A leucine on one of the target's helices sat at the centre of this site, with an alanine, a second leucine and a histidine nearby and charged residues around the edge. The target was a PLP-dependent selenocysteine lyase from Pseudomonadota, possibly a single domain of it, and the binder was a 63-residue minibinder. All structures and outcomes here came from model predictions, and none from experiment.

Target sequence: MVDKTEELYSAVARLIRCFPEEVAFLENATRAWDLAFYSIQFKPGDKILTCNSEYASNYLAFLHRAKHTGVVIDVIQDDKYGQLDISDLERKIDKRVKLIAITHIPTQGGLINPAQEVGKISKTYHILYLLDTTQSIGQLPINIQDIGCDFLCATGRKFLRGPRGTGFLYVRKAILDEIEPPFINLHAA

Starting binder: FNYDILIEDKDGEEVTLREFLEKIFPGDEEEIEEILDFLKEKNIDDEEIKEIMKALMEFFNNR

Folding the sequences together gives this model.
């Protein structure tokens, strides 16, 4: 008999098209995002690229990390439609950039940031990519293979009312050895 | 933990941390509570709170 816990990991893995061992459940989406972000090591002068439409709580974490590690926050401009400007993102890429951290759908109506194009860039330049899907999960099809992020945080609150809380985290298996040990056993978390 | 601190707003008035956040996020109790919880969890001291809150306000005022 398949364990009901294993069924939850498999269901999320099918929803976003990843492996069950790449999924962890947490109290809420904010906890999932925090676990991902604080697992990343920064040196003074490293850069985080983020969108202008970023959530307050995520930006607060950037400010806290900057104070304590010396990482620099660089905000990618909006294009004329209010979306993340891919050309500005490309202009801001240099060897200091450690992380691109963006929100897929900001809370204000209709705006969808180009998560797949960001993923192509993050892959090309080998930069870590954290995507916040709190508002997009269950609203848009999410295929991890098309997006190409290394971390995805999400809420199951609208569509997944699991007993383990309302948040889940995806971490790309290939990067698990490159981050803090707390991610070694995501499936068992 | 000391979240009764007074923060100077853009008009030079000293307000509580919650009042400051309500000016940025009016009526958004969930966002405000998440921010307060973050500050408690990270055990951020009073002077760092003031710095972070001003930077947060500047970010939101400029977008």
């Amino acid at each position: 008999m398949v364990d009901k816990t294993e069924e939850l990991y498999s269901a999320v893995a099918r929803l976003i098209r990843c492996f069950p061992e790449e999924v962890a459940f947490l109290e809420n989406a904010t906890r999932a995002w925090d676990l991902a972000f604080y697992s990343i090591q920064f040196k003074p002068g490293d850069k985080i690229l983020t969108c202008n439409s970023e959530y307050a709580s995520n930006y607060l974490a950037f400010l806290h990390r900057a104070k304590h590690t010396g990482v620099v926050i660089d905000v990618i401009q909006d294009d004329k439609y209010g979306q993340l400007d891919i050309s500005d993102l490309e202009r801001k890429i240099d060897k200091r950039v450690k992380l691109i951290a963006i929100t897929h759908i900001p809370t204000q109506g209709g705006l969808i940031n180009p998560a797949q194009e960001v993923g192509k860039i993050s892959k090309t330049y080998h930069i870590l990519y954290l995507l916040d899907t709190t508002q997009s999960i269950g609203q848009l099809p999410i295929n991890i293979q098309d997006i190409g992020c290394d971390f995805l945080c999400a809420t199951g609150r609208k569509f997944l009312r699991g007993p383990r809380g309302t948040g889940f985290l995806y971490v790309r298996k290939a990067i698990l050895d490159e981050i803090e040990p707390p991610f070694i056993n995501l499936h068992a978390a | 933990f000391n979240y009764d601190i007074l923060i100077e707003d853009k008009d030079g008035e000293e307000v509580t941390l919650r009042e400051f956040l309500e000016k940025i996020f009016p009526g958004d109790e969930e966002e405000i509570e998440e921010i307060l919880d973050f500050l408690k969890e990270k055990n951020i001291d009073d002077e760092e709170i003031k710095e972070i809150m001003k930077a947060l306000m500047e970010f939101f005022n400029n977008r």

The binder met the site mainly with its second and third helices. Each variant was compared with the parent sequence, meaning the best design up to that point.

Introducing E31D and I44F was predicted to lower binding sharply. Binder E31, in helix 2, had rested against target A56, and loop residue I44 against target H64. The variant could not be placed reliably, so neither the shorter acid nor the bulkier ring could be singled out.

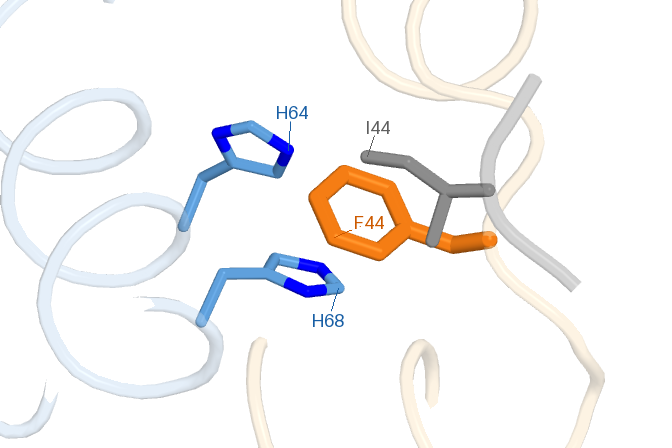
I44F near target H64 and H68, with the old side chain in gray, the new one in orange and target residues in blue. Only one of the repeated predictions is pictured each time, with dashes for its possible hydrogen bonds; only those that persist from model to model count as bonds in the text.

Once F38W and K42Y were introduced in helix 2, the binder became a weaker one in the model. Both new rings hydrogen-bonded to target D34, but position 38 left target Y38, position 42 left target H64, and binder I52 lost target L60. The polar bonds apparently did not make up for the rearranged packing.

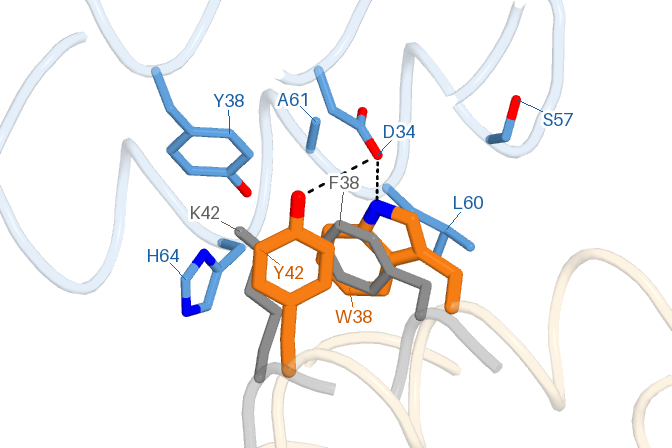
F38W and K42Y with target D34, Y38, S57, L60, A61 and H64.

Against the parent sequence, the predicted hold of the E51V, A55L, F60Y variant was far looser. In helix 3, valine gave up the salt bridge to target K67, while leucine kept the alanine's contact with target L63. The tyrosine hydrogen-bonded to the backbone of target E54 and A56, but binder R63 lost its own bond to that E54. The missing salt bridge was one plausible cost.

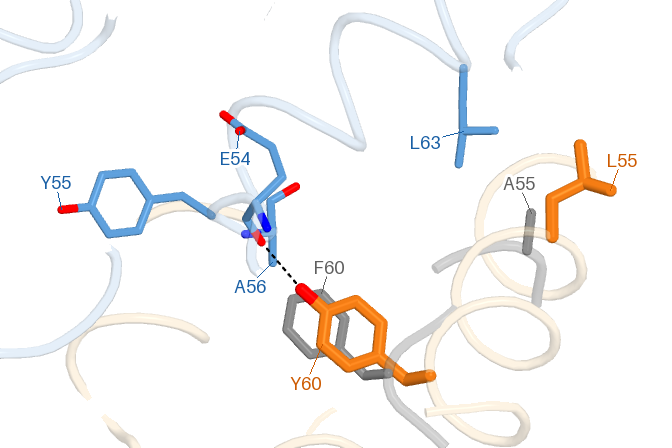
F60Y and A55L with target E54, Y55, A56 and L63.

Computed binding after E48S and E51G was much weaker. These helix 3 glutamates had engaged target K67 and H68 through packing, a salt bridge and a hydrogen bond. Neither small replacement kept a lasting contact, and the binder adopted a different pose. Glycine may also have destabilized the helix.

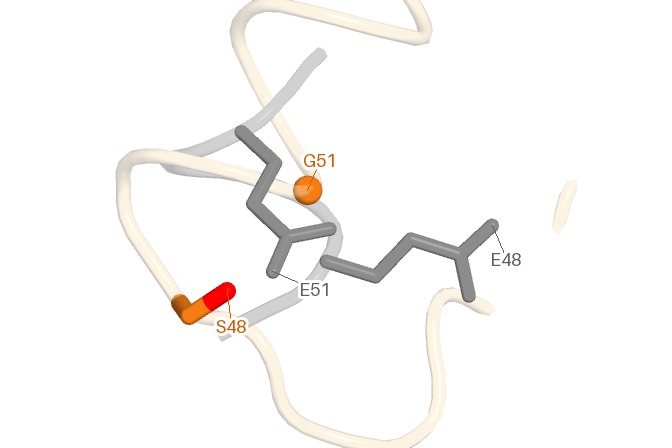
E48S and E51G, with the old binder laid onto the new pose and no target residue close enough to draw.

The E31M, A55K, F59V variant was predicted to be far less able to bind. Binder F59 had lain against target N52, Y59 and V75, with E31 on target A56 and A55 on target L63. No trustworthy pose emerged, leaving the cause unresolved.

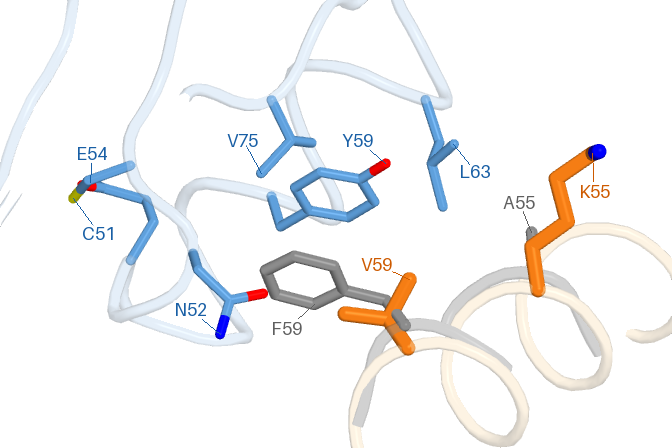
F59V and A55K with target C51, N52, E54, Y59, L63 and V75.

Introducing D37M and E48A was expected to raise binding, and this variant became the parent sequence. Position 37, in helix 2, had no stable target contact before or after. Alanine at 48 still touched target K67 but lost the hydrogen bond to target H68, and some packing elsewhere disappeared. The contacts did not explain the gain.

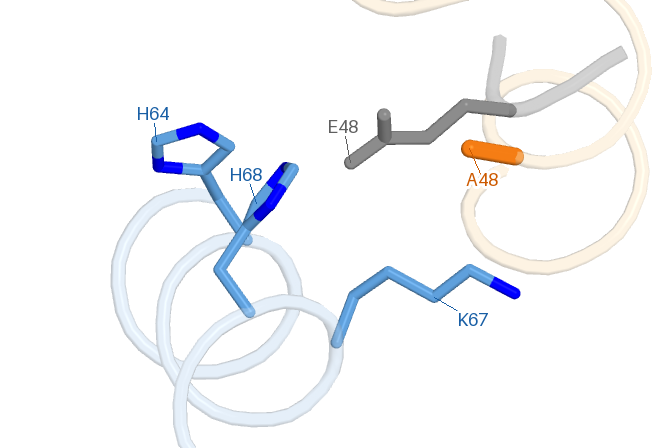
E48A with target H64, K67 and H68.

With F38Y, K42R and A48E, the binder became a much weaker one in the model. Binder E48 regained target H68, and the new tyrosine hydrogen-bonded to target Y38, but positions 38 and 42 both lost target H64. The arginine formed a salt bridge with target D34 while approaching the like charge of target R31. Repulsion and lost packing may have outweighed the new bonds.

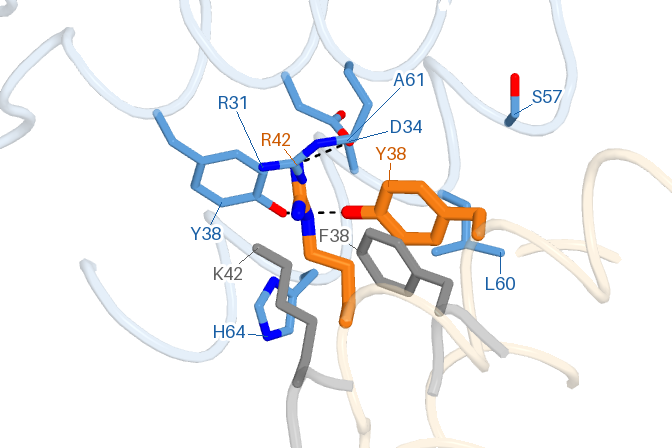
F38Y and K42R with target R31, D34, Y38, S57, L60, A61 and H64.

The modelled hold of the E34R, R63L variant was far looser than that of the parent sequence. Binder E34 had only grazed target T30 and S57, whereas the terminal R63 had hydrogen-bonded to the backbone of target N52 and E54. A leucine side chain cannot make such bonds, though no dependable pose was available to support that explanation.

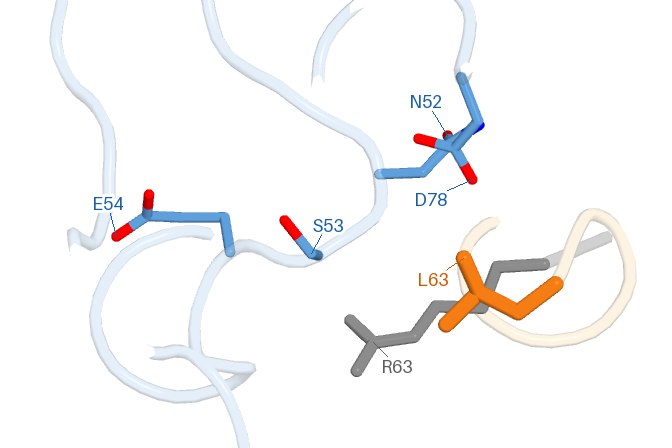
R63L with target N52, S53, E54 and D78.

Predicted binding after E34D and F59V was much weaker. The substitutions shortened a marginal acid in helix 2 and removed the ring that had reached target Y59 and V75. The placement was again uncertain, as in the earlier variant containing F59V.

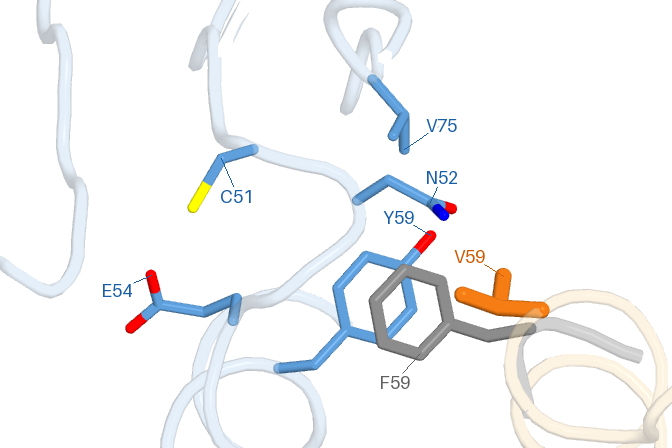
F59V with target C51, N52, E54, Y59 and V75.

The F38V, A48E, I52L variant was predicted to be better able to bind, and all three substitutions were carried forward. Valine at 38 kept only target L60, while leucine at 52 reached target L60, L63 and H64, where isoleucine had held just L63. Binder E48 recovered its hydrogen bond to target H68, and binder E31 gained one to the backbone of target S57. Trimming the ring may have let the helices settle more closely around the central leucine, although no substitution was tested alone.

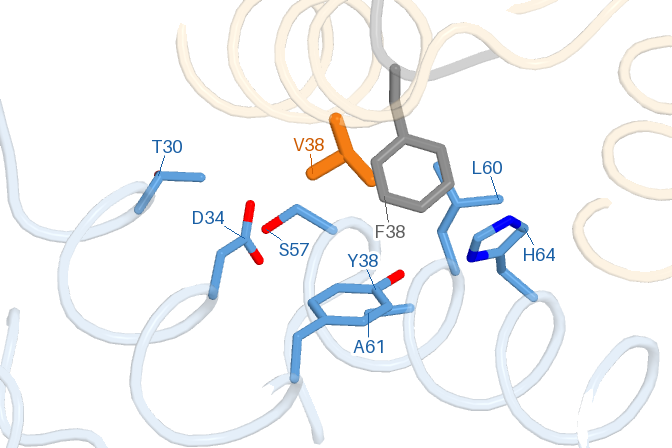
F38V with target T30, D34, Y38, S57, L60, A61 and H64.

Introducing K42V and A55E was predicted to raise binding, making this the new parent sequence. Valine kept the lysine's contacts with target Y38 and H64, and glutamate kept the alanine's contact with target L63, while binder I44 drew back from H64. Little in the contacts accounted for the gain, though an acid near target K67 may have helped.

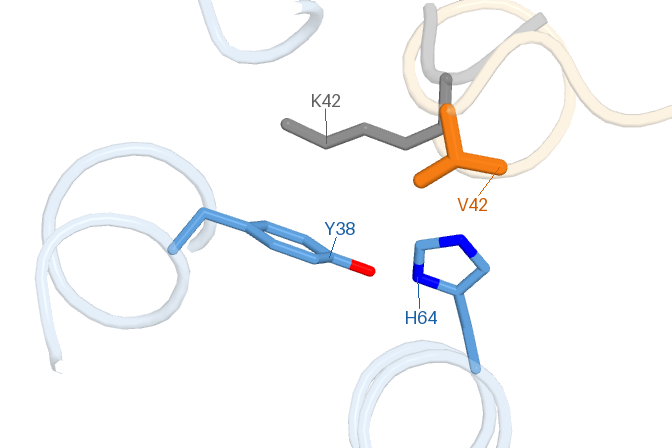
K42V with target Y38 and H64.

Once E34L, I44M and L52F were introduced, the binder became a much weaker one by prediction. Binder L34 settled against target T30, M44 reached target L60 and H64, and F52 added target K67 to the leucine's partners. However, binder L56 lost target L63, suggesting that the added bulk disturbed an already filled core.

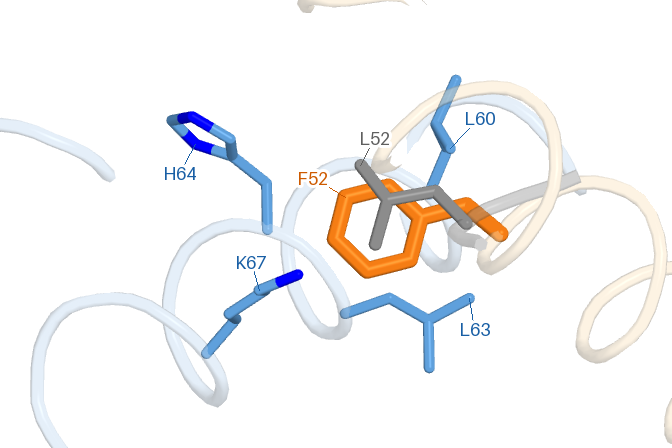
L52F with target L60, L63, H64 and K67.

Compared with the parent sequence, the computed hold of the E34N, V42K, D46A variant was neither clearly firmer nor looser, and it was not kept. Asparagine hydrogen-bonded to target T30, lysine touched target Y38 and H64 as valine had, and position 46 in helix 3 stayed out of contact. Position 42 therefore seemed to accept either residue.

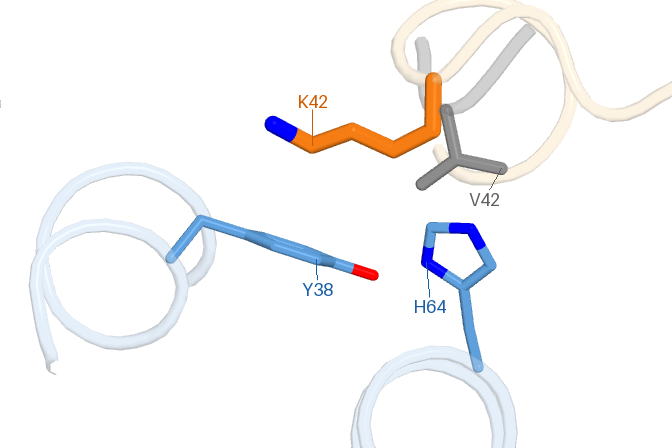
V42K with target Y38 and H64.

Modelled binding after I35V and F59V was weaker. In helix 2, binder V35 kept target A56 and S57 but fell short of L60, while binder V59 kept target Y59 but lost V75. A new salt bridge from binder E55 to target K67 apparently could not offset the shorter hydrophobic reach.

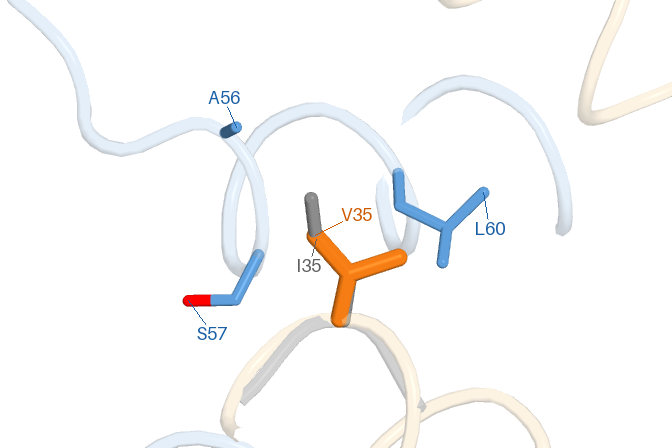
I35V with target A56, S57 and L60.

The E48Y, F59L variant was expected to be far less able to bind. Tyrosine lay against target H64 and K67 but gave up the hydrogen bond to H68, and leucine, like valine, missed target V75. Binder E55 and L56 also lost their contacts with the target's leucines, suggesting that helix 3 sat less snugly.

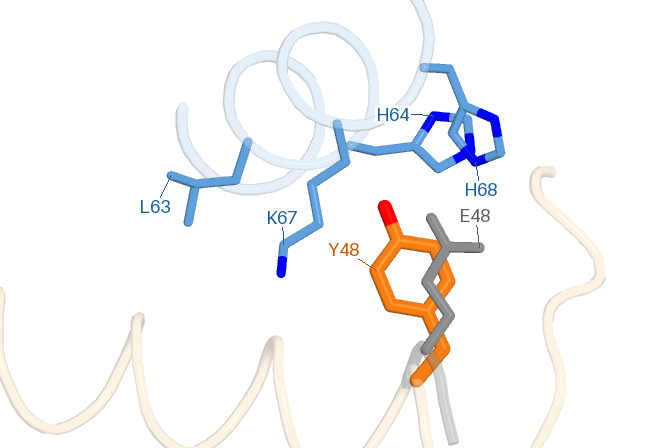
E48Y with target L63, H64, K67 and H68.

Introducing E31Y and R63I was predicted to lower binding greatly. Binder E31 had hydrogen-bonded to the backbone of target A56 and S57, and binder R63 to that of target N52. Both side chains were replaced together and the pose was unreliable, so their effects could not be separated.

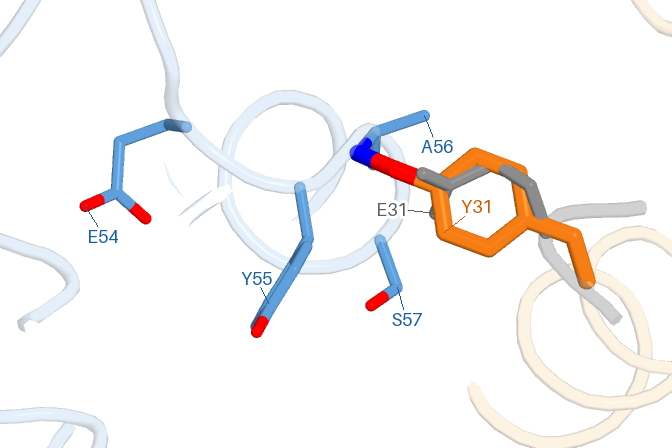
E31Y with target E54, Y55, A56 and S57.

With E31D, V38M and E48K, the binder became a far weaker one in the model. Aspartate, probably too short, made no lasting contact, and lysine only brushed target H68 while bringing positive charge toward target K67. Methionine added target A61 to the valine's contact with L60, but binder L56 lost that leucine.

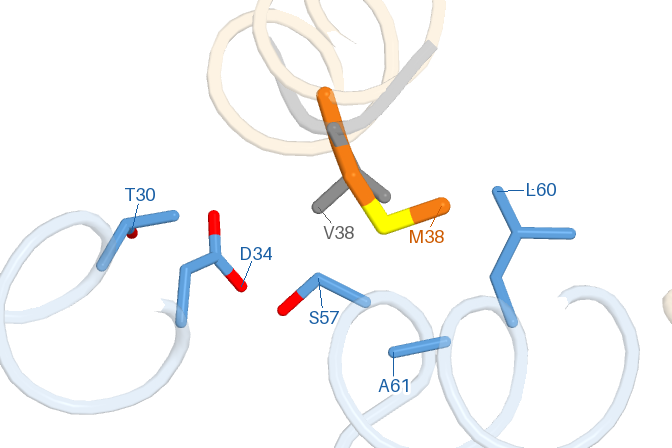
V38M with target T30, D34, S57, L60 and A61.

The predicted hold of the I24L, E31M variant was about as firm as that of the parent sequence, which was retained. Position 24, in helix 1, stayed off the interface. Methionine traded the glutamate's backbone hydrogen bonds for packing against target Y55, A56 and S57, and binder E55 gained a salt bridge to target K67. Those hydrogen bonds thus appeared replaceable.

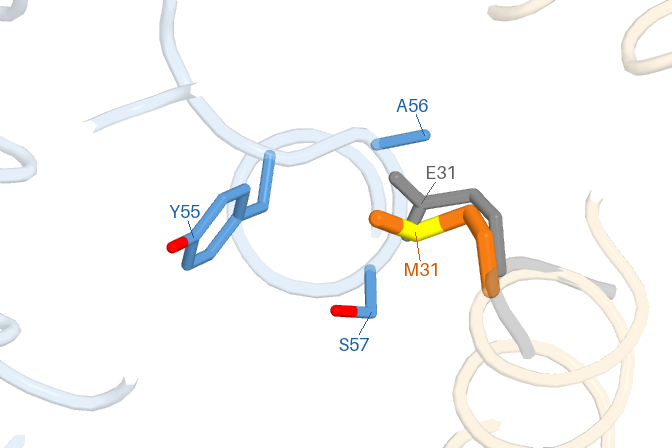
E31M with target Y55, A56 and S57.

The best design overall was the variant that introduced K42V and A55E. It differed from the start by D37M, F38V, K42V, I52L and A55E, with position 48 back at glutamate. It was predicted to bind far better than the starting binder, and its interface was modelled with confidence.

Final binder: FNYDILIEDKDGEEVTLREFLEKIFPGDEEEIEEILMVLKEVNIDDEEIKELMKELMEFFNNR

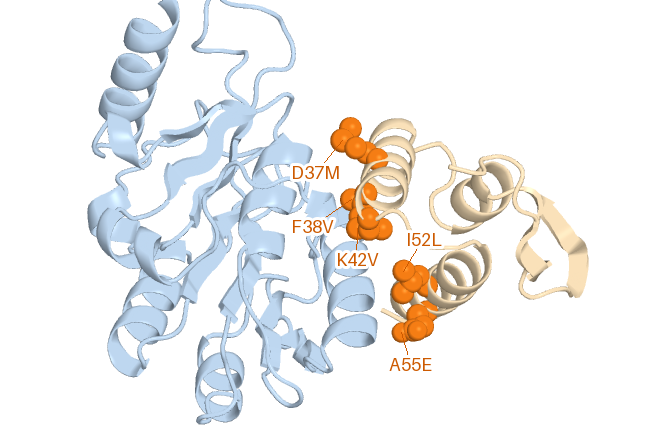
The final complex, with the target in pale blue, the binder in pale orange and side chains that differ from the start as orange spheres.

The predictions favored an aliphatic core around target L60 and L63, supplied by binder I35, V38, L39, L52, M53 and L56. Larger residues at 38 or 52 came with losses relative to the parent sequence, even when they added contacts. Position 42 suited valine or lysine against target Y38 and H64. Phenylalanine was favored at 59, where it reached target Y59 and V75, and every variant with a smaller residue there fared worse. Binder F25 and F60 covered target A56.

At the edges, the predictions favored acids facing the target's basic residues: binder E41 toward target R31, and binder E48 and E51 toward target K67 and H68, although alanine at 48 also appeared in an improved variant. They favored a long, unbranched side chain at 31, either glutamate or methionine, and arginine at 63 for the backbone of target N52. Because substitutions always came in groups, these preferences remained inferences. The changes to avoid were extra bulk in the core, shorter side chains at 31, 35 or 59, removal of E51 or R63, and added positive charge near target R31 or K67.